The target is a phage tail assembly protein from Acinetobacter.

Target sequence: MNAKTKEISLTQGFTRGELKITTITLQRPNTGHCRGLNLKDVLSFEINALAVLLPRITQPSMTSQDVYELELMDTLKIAEAITGFLENTESSPSV

Starting minibinder: SSFSLRRLVRAIRRFIRRAIRYIAENADADEEGSEEREERFRRFVRRFQRRLSEAIDEFLREEEED

Folding the sequences together gives this model.
Amino acid sequence: MNAKTKEISLTQGFTRGELKITTITLQRPNTGHCRGLNLKDVLSFEINALAVLLPRITQPSMTSQDVYELELMDTLKIAEAITGFLENTESSPSV
Amino acid sequence: SSFSLRRLVRAIRRFIRRAIRYIAENADADEEGSEEREERFRRFVRRFQRRLSEAIDEFLREEEED
Repeated sequence: MNAKTKEISLTQGFTRGELKITTITLQRPNTGHCRGLNLKDVLSFEINALAVLLPRITQPSMTSQDVYELELMDTLKIAEAITGFLENTESSPSV
Repeated sequence: SSFSLRRLVRAIRRFIRRAIRYIAENADADEEGSEEREERFRRFVRRFQRRLSEAIDEFLREEEED
């Protein structure tokens, strides 16, 4: 319920240098992570909003280009994990 | 309204899980070429985004009423 991070196994993943990254850890988003984002875009997982949000909450940290290049399945896996964080909060997200 | 937000997020999560299942089932079941599979996934993504937009619009309508 109150987990601060979630590990996600990506199907295709993304590349960092010569390394293929197929496992990332997501942090629970806070108000600072959502700065500059609007609620509808975050809740609908609009790709430009994800390209801003994911670099702020992923480890290893993704770039916006990594986000735009995600396979659809990986994007959906990440979105599912984010909804898990949002579902378990008593207060509204700040966005 | 935090109760309504929790309902919305749960609905969104169900939509996402359904999308994941659809793509997984269609990626393995099709003997079509990659272009046809990509077109099918694009159609599915557009449909998924429409359903998500409808769910968000309903949430925003309920929020205004509270």

Every structure and binding effect described here is a computed prediction, and none has been measured.

## Trial 1: V9L and R13S

The binder's Val9 rests against target Thr83, Leu86 and Glu87, while its Arg13 forms salt bridges with Glu80 and Glu87. Do V9L and R13S strengthen or weaken the complex? They weaken it in the prediction, so the starting design remains the current lead.

No reliable bound structure emerges. Serine cannot replace arginine's charge, a plausible cost, though the larger leucine may also contribute.

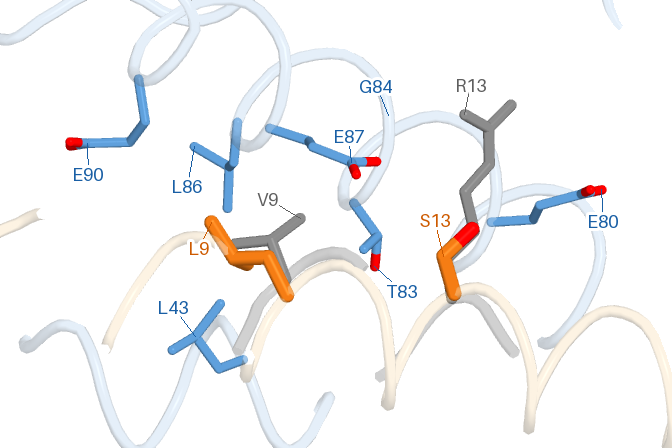
V9L and R13S near target Glu80, Thr83, Leu86 and Glu87, with old side chains gray, new ones orange and target residues blue. The close-ups each come from a single predicted structure, whose polar contacts are dashed; the text follows the consensus of the predictions, so the two can differ.

## Trial 2: V9M and A24R

Binder Val9 sits against target Thr83, Leu86 and Glu87, and Ala24 grazes Met73. Do V9M and A24R reduce affinity? Yes, predicted affinity drops, and both are discarded.

Met9 reaches target Leu43 but leaves Thr83, which binder Ile12 picks up. Arg24 still only grazes Met73. Position 9 may suit a short, branched side chain better than a long, flexible one.

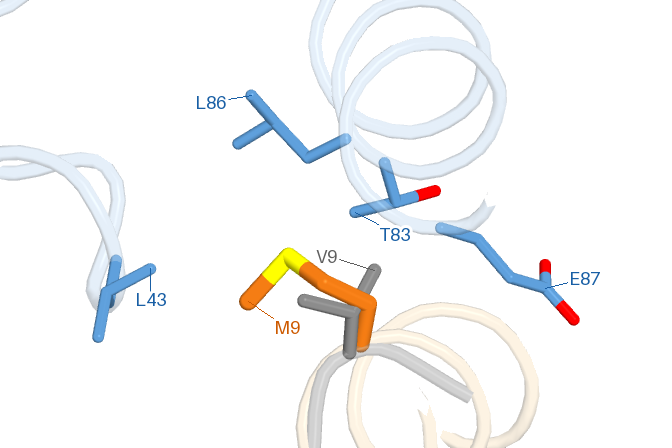
V9M among target Leu43, Thr83, Leu86 and Glu87.

## Trial 3: F41E, V45F and F59W

On the binder's second helix, Val45 touches target Leu72, while Phe41 and Phe59 have no lasting partners. Do F41E, V45F and F59W impair binding? No, modelled binding improves, and this becomes the current lead.

Binder Phe45 keeps the Leu72 contact, Glu41 brushes that leucine, and Trp59 finds no steady partner. Binder Gln49 gains a hydrogen bond to the backbone of the target's own Phe45. The new ring may cover Leu72 better than valine, but the credit cannot be divided.

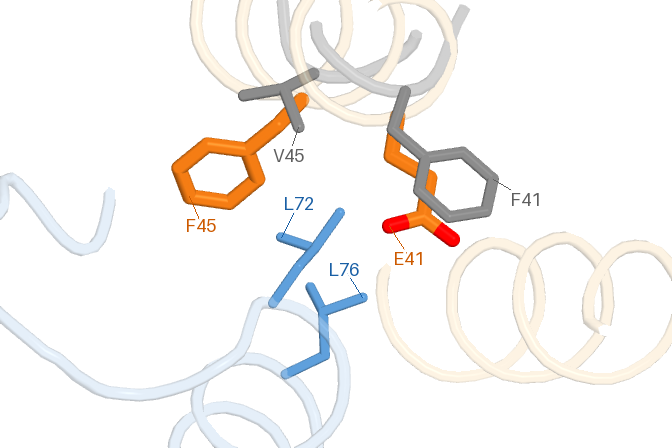
V45F and F41E beside target Leu72 and Leu76.

## Trial 4: V9K and I23L

Binder Val9 lies against target Thr83, Leu86 and Glu87, and Ile23 against Leu72 and Met73. Would V9K and I23L strengthen the grip? No, the predicted grip is much weaker, and neither is kept.

Leu23 retains both partners, but Lys9 trades its packing for a hydrogen bond to target Thr89. Binder Arg13 loses its Glu80 salt bridge, and Arg10 its packing against Glu87. A charged side chain probably fits valine's site poorly and unsettles its neighbors.

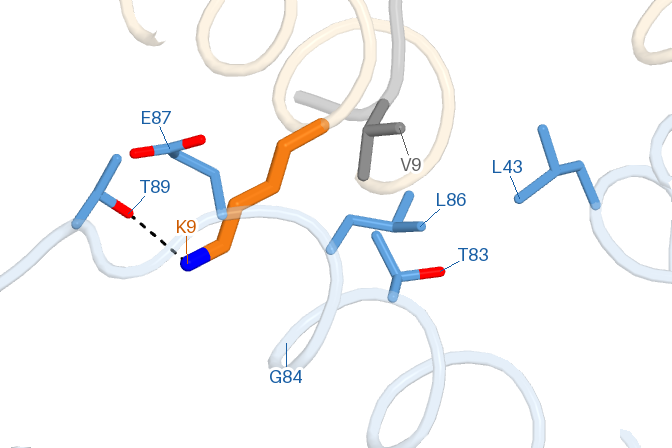
V9K with target Thr83, Leu86, Glu87 and Thr89.

## Trial 5: R17N, I23W and A24L

Binder Arg17 pairs with target Glu80, Ile23 meets Leu72 and Met73, and Ala24 skims Met73. Do R17N, I23W and A24L strengthen or weaken the complex? They are predicted to weaken it greatly, so the current lead stands.

The binder's placement is too uncertain to read contacts. Removing a positive charge and crowding target Met73 with bulkier side chains are both possible causes.

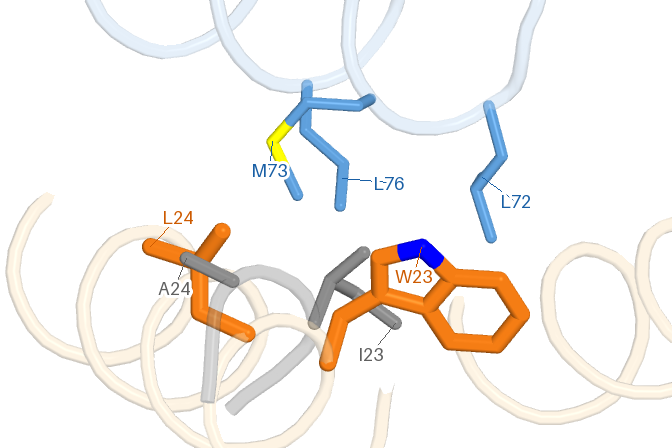
I23W and A24L near target Leu72, Met73 and Leu76.

## Trial 6: F45V, Q49F and L52F

Binder Phe45 covers target Leu72. Gln49 hydrogen-bonds to the backbone of the target's loop at Ser44 and Phe45, and binder Leu52 leans on those same residues. Do F45V, Q49F and L52F reduce affinity? Yes, computed affinity falls, and all three are dropped.

Val45 touches target Leu72 and Leu76, while Phe49 replaces hydrogen bonding with packing against the loop and Leu76. Phe52 has no steady contact, and binder Phe48 leaves Leu76. The added nonpolar packing apparently cannot repay these losses.

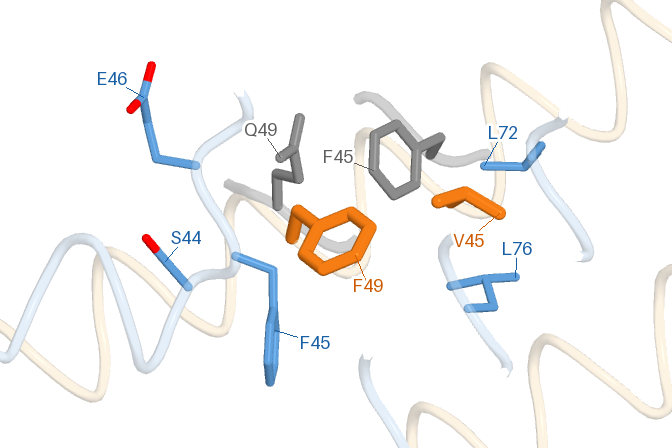
Q49F and F45V with target Ser44, Phe45, Leu72 and Leu76.

## Trial 7: R17N and Q49N

Binder Arg17 makes a salt bridge to target Glu80, and Gln49 bonds to the backbone of target Ser44 and Phe45. Do R17N and Q49N impair binding? Yes, predicted binding suffers badly, leaving the current lead in place.

Asn49 preserves the backbone bonds and also meets target Glu46, whereas Asn17 hardly reaches Glu80. That makes the missing salt bridge the likelier cause, although binder Ser53 also loses a hydrogen bond to target Lys40.

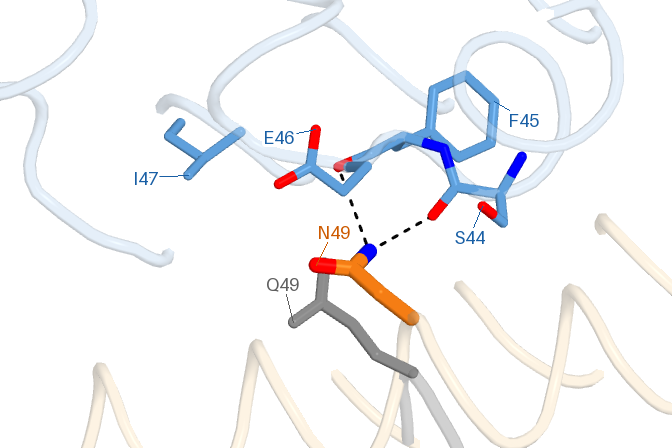
Q49N beside target Ser44, Phe45 and Glu46.

## Trial 8: L8M and F45H

Binder Leu8 lightly touches target Leu43, and binder Phe45 rests on Leu72. Would L8M and F45H strengthen the grip? No, the modelled grip loosens, and the pair is set aside.

Both new residues keep the same partners, so the contacts explain little, though binder Arg17 stops packing against target Glu80. Histidine's more polar ring may be a poorer match for leucine.

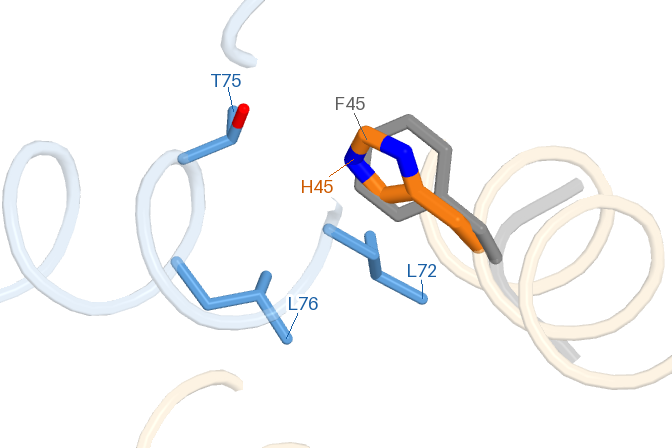
F45H next to target Leu72, Thr75 and Leu76.

## Trial 9: I12S, R13A and I20V

Binder Ile12 contacts target Leu43, Arg13 bridges Glu80 and Glu87, and Ile20 spans Met73 and Leu76. Do I12S, R13A and I20V strengthen or weaken the complex? The computed complex is weaker, so none carries forward.

Ser12 stays against Leu43 and hydrogen-bonds to its backbone. Ala13 touches target Thr83 and Glu87 without salt bridges, Val20 loses Met73, and binder Arg17 switches its bridge from Glu80 to Glu87. Trimming all three probably sacrifices too much charge pairing and nonpolar surface.

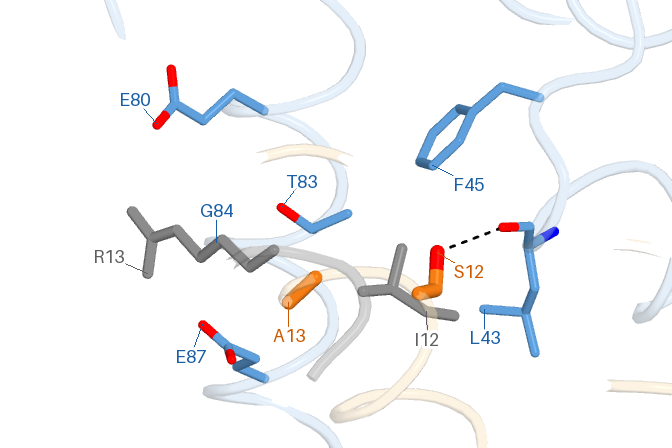
R13A and I12S with target Leu43, Glu80, Thr83 and Glu87.

## Trial 10: I16L and I20L

Binder Ile16 nestles among target Phe45, Leu76, Ala79 and Glu80, while Ile20 touches Met73 and Leu76. Do I16L and I20L impair binding? Yes, binding is expected to suffer, and the isoleucines stay.

Leu16 loses target Leu76, as does binder Phe48. Leu20 keeps it but shifts from Met73 to Lys77 and Glu80. Leucine and isoleucine are the same size, so where the side chain branches seems to matter.

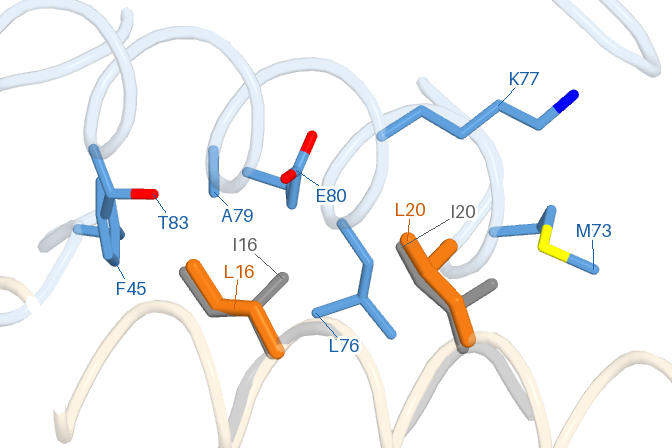
I16L and I20L among target Phe45, Met73, Leu76, Lys77 and Glu80.

## Trial 11: I12K and A19I

Binder Ile12 sits against target Leu43, and Ala19 against Leu76. Would I12K and A19I strengthen the grip? No, they are predicted to weaken it sharply, and the current lead is unchanged.

There is no dependable model of this complex. Lysine would bring charge to a nonpolar contact, and isoleucine may need more room than alanine's site offers.

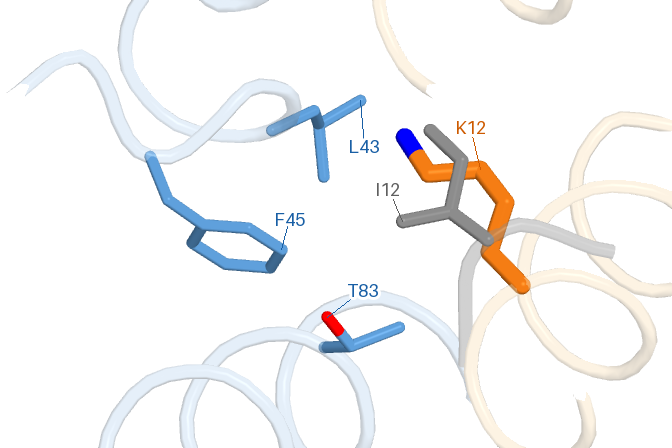
I12K near target Leu43, Phe45 and Thr83.

## Trial 12: L5F and Y22I

Binder Leu5 only just reaches target Leu43, and Tyr22 has no consistent contact. Do L5F and Y22I strengthen or weaken the complex? They strengthen the predicted complex, and both join the current lead.

Phe5 settles against target Leu39 and Leu43, while Ile22 stays out of the interface. The ring likely extends coverage of this hydrophobic patch, though an indirect contribution from Y22I remains possible.

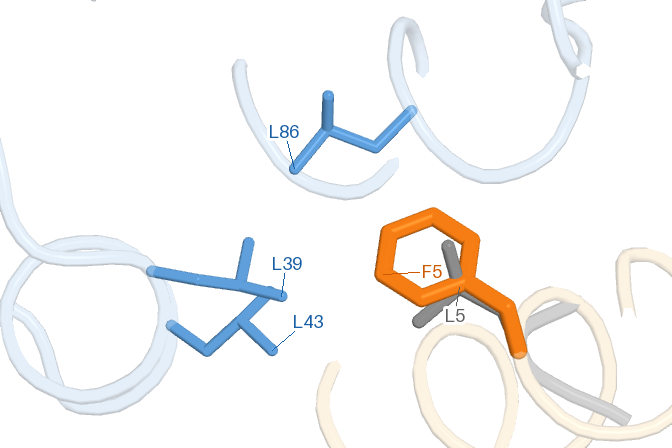
L5F beside target Leu39, Leu43 and Leu86.

## Trial 13: I23V and I56V

Binder Ile23 meets target Leu72 and Met73, and Ile56 lies along Lys40, Leu43 and Ser44. Do I23V and I56V reduce affinity? No, predicted affinity rises, and both are adopted.

Val23 keeps its partners, and Val56 gives up only Ser44. Binder Ile20 gains contact with target Glu80, while Gln49 loses its bond to Ser44. Smaller branched side chains may let the helices seat more comfortably, but the contacts offer no clear explanation.

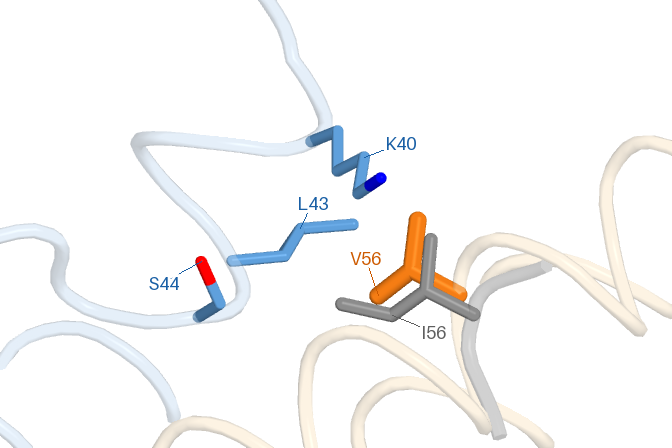
I56V alongside target Lys40, Leu43 and Ser44.

## Trial 14: F5M, F45Y and L52W

Binder Phe5 now touches target Leu39, and binder Phe45 covers Leu72, Thr75 and Leu76. Leu52 rests on target Ser44 and Phe45. Do F5M, F45Y and L52W impair binding? Yes, modelled binding is severely impaired, and none is retained.

Met5 moves to target Glu90, Tyr45 loses Thr75, and Trp52 makes no lasting contact. Binder Phe48 also leaves Leu76. Phenylalanine at position 52 disengages too, which suggests that aromatic rings fit poorly there.

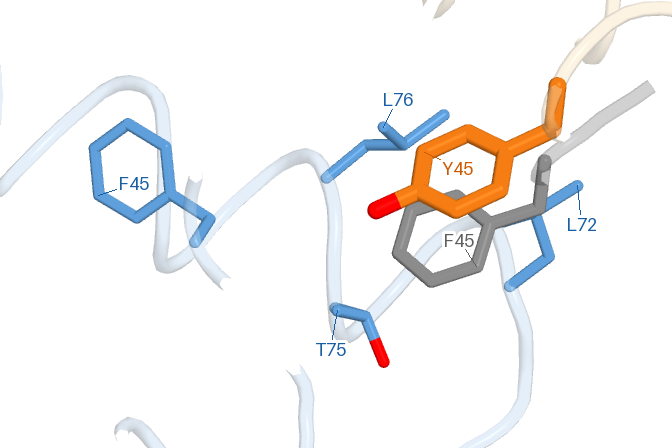
F45Y with target Phe45, Leu72, Thr75 and Leu76.

## Trial 15: I16V and L60Q

Binder Ile16 contacts target Phe45, Leu76, Ala79 and Glu80, while Leu60 has no steady partner. Would I16V and L60Q strengthen the grip? Yes, the computed grip tightens, making this the current lead.

Val16 keeps all but Leu76, and Gln60 remains unengaged. Binder Ile12 gains target Phe45, and Arg13 no longer sits near the like-charged target Lys6. Since Leu16 also sheds Leu76, valine's smaller size may be the useful difference, though L60Q could contribute.

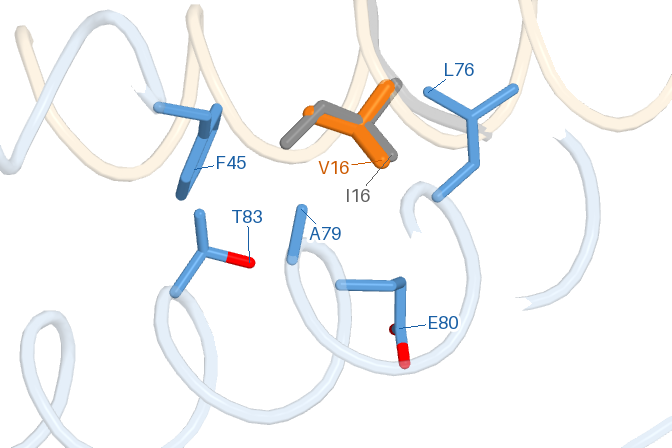
I16V among target Phe45, Leu76, Ala79 and Glu80.

## Trial 16: S2A, L52S and E62A

Binder Leu52 leans on target Ser44 and Phe45, while Ser2 and Glu62 lack stable contacts. Do S2A, L52S and E62A strengthen or weaken the complex? They weaken it greatly in the prediction and are discarded.

Neither alanine engages the target. Ser52 keeps Ser44 but loses target Phe45, and binder Phe48 comes off Leu76. Serine is probably too small and polar to support this hydrophobic cluster.

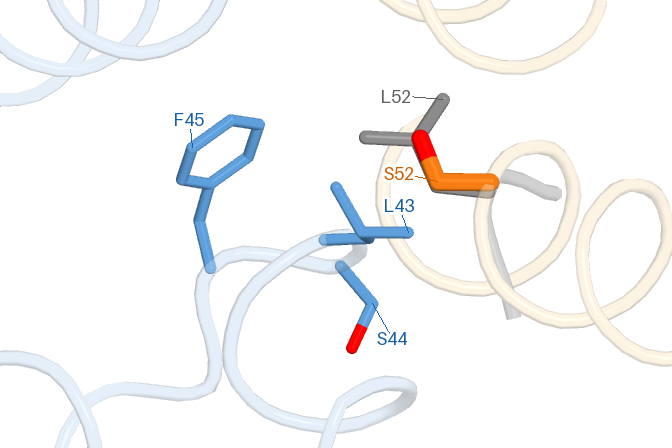
L52S beside target Leu43, Ser44 and Phe45.

## Trial 17: S2A and L52S

Binder Ser2 again starts without a steady partner, and Leu52 against target Ser44 and Phase45. Do S2A and L52S reduce affinity with binder Glu62 left intact? Yes, predicted affinity falls steeply, and the current lead holds.

Ala2 touches target Ser92, but Ser52 again loses target Phe45 and binder Phe48 loses Leu76. Arg13's bridge to target Glu80 also disappears. The decline does not require E62A, and L52S is the main suspect, although it is never separated from S2A.

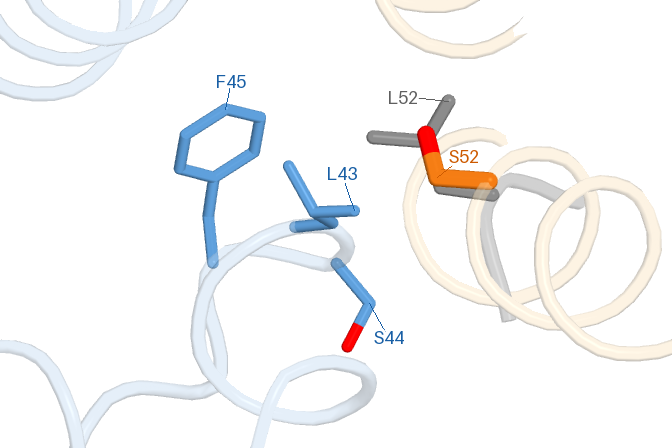
L52S with target Leu43, Ser44 and Phe45.

## Trial 18: R17V, A24P and Q49G

Binder Arg17 pairs with target Glu80, Ala24 grazes Met73, and Gln49 bonds to the backbone of target Phe45. Do R17V, A24P and Q49G impair binding? Yes, computed binding is far poorer, and all three are dropped.

The salt bridge and hydrogen bond vanish, with Val17, Pro24 and Gly49 merely brushing target Glu80, Met73 and Ser44, respectively. Proline and glycine may also destabilize the binder's helices.

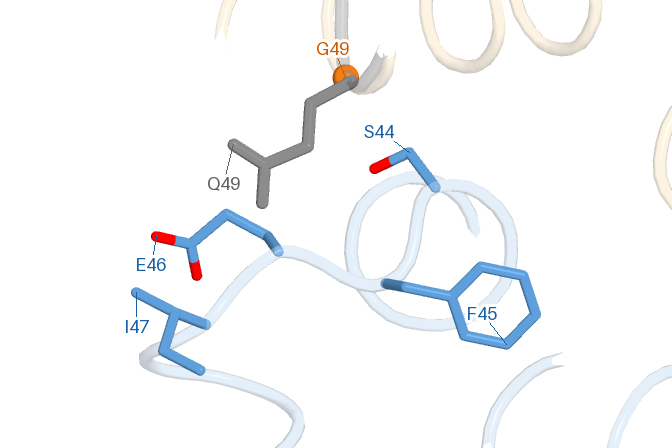
Q49G near target Ser44, Phe45, Glu46 and Ile47.

## What this target wants from a binder

The best design comes from trial 15 and is predicted to bind far better than the start, with a confidently modelled interface. It carries L5F, I16V, Y22I, I23V, F41E, V45F, I56V, F59W and L60Q.

Final sequence: SSFSFRRLVRAIRRFVRRAIRIVAENADADEEGSEEREERERRFFRRFQRRLSEAVDEWQREEEED

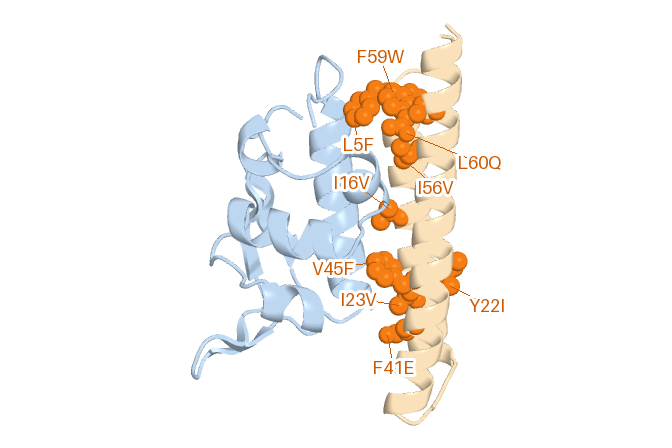
The final complex, with the target pale blue, the binder pale orange and side chains that differ from the start as orange spheres.

On the binder's first helix, the predictions favor compact nonpolar side chains: Val9 against target Thr83 and Leu86, Ile12 and Val16 around target Phe45, and Ala19, Ile20 and Val23 along Leu72, Met73 and Leu76. Phe5 extends this strip to target Leu39. Beside it, binder Arg10, Arg13 and Arg17 supply positive charge for target Glu80 and Glu87.

On the second helix, they favor phenylalanines at 45 and 48 over target Leu76, and a hydrogen-bonding glutamine at 49 and a leucine at 52 against the target's Phe45 loop. Binder Val56 and Trp59 cover target Leu43 and Leu39, while Arg37 and Asp57 pair with target Glu71 and Lys40.

Because substitutions come in groups, these individual preferences are inferences. The predictions argue against longer side chains at binder position 9, polar or charged ones in the nonpolar strip, removing Arg13 or Arg17, replacing the phenylalanine at 45, and putting either serine or an aromatic ring at 52.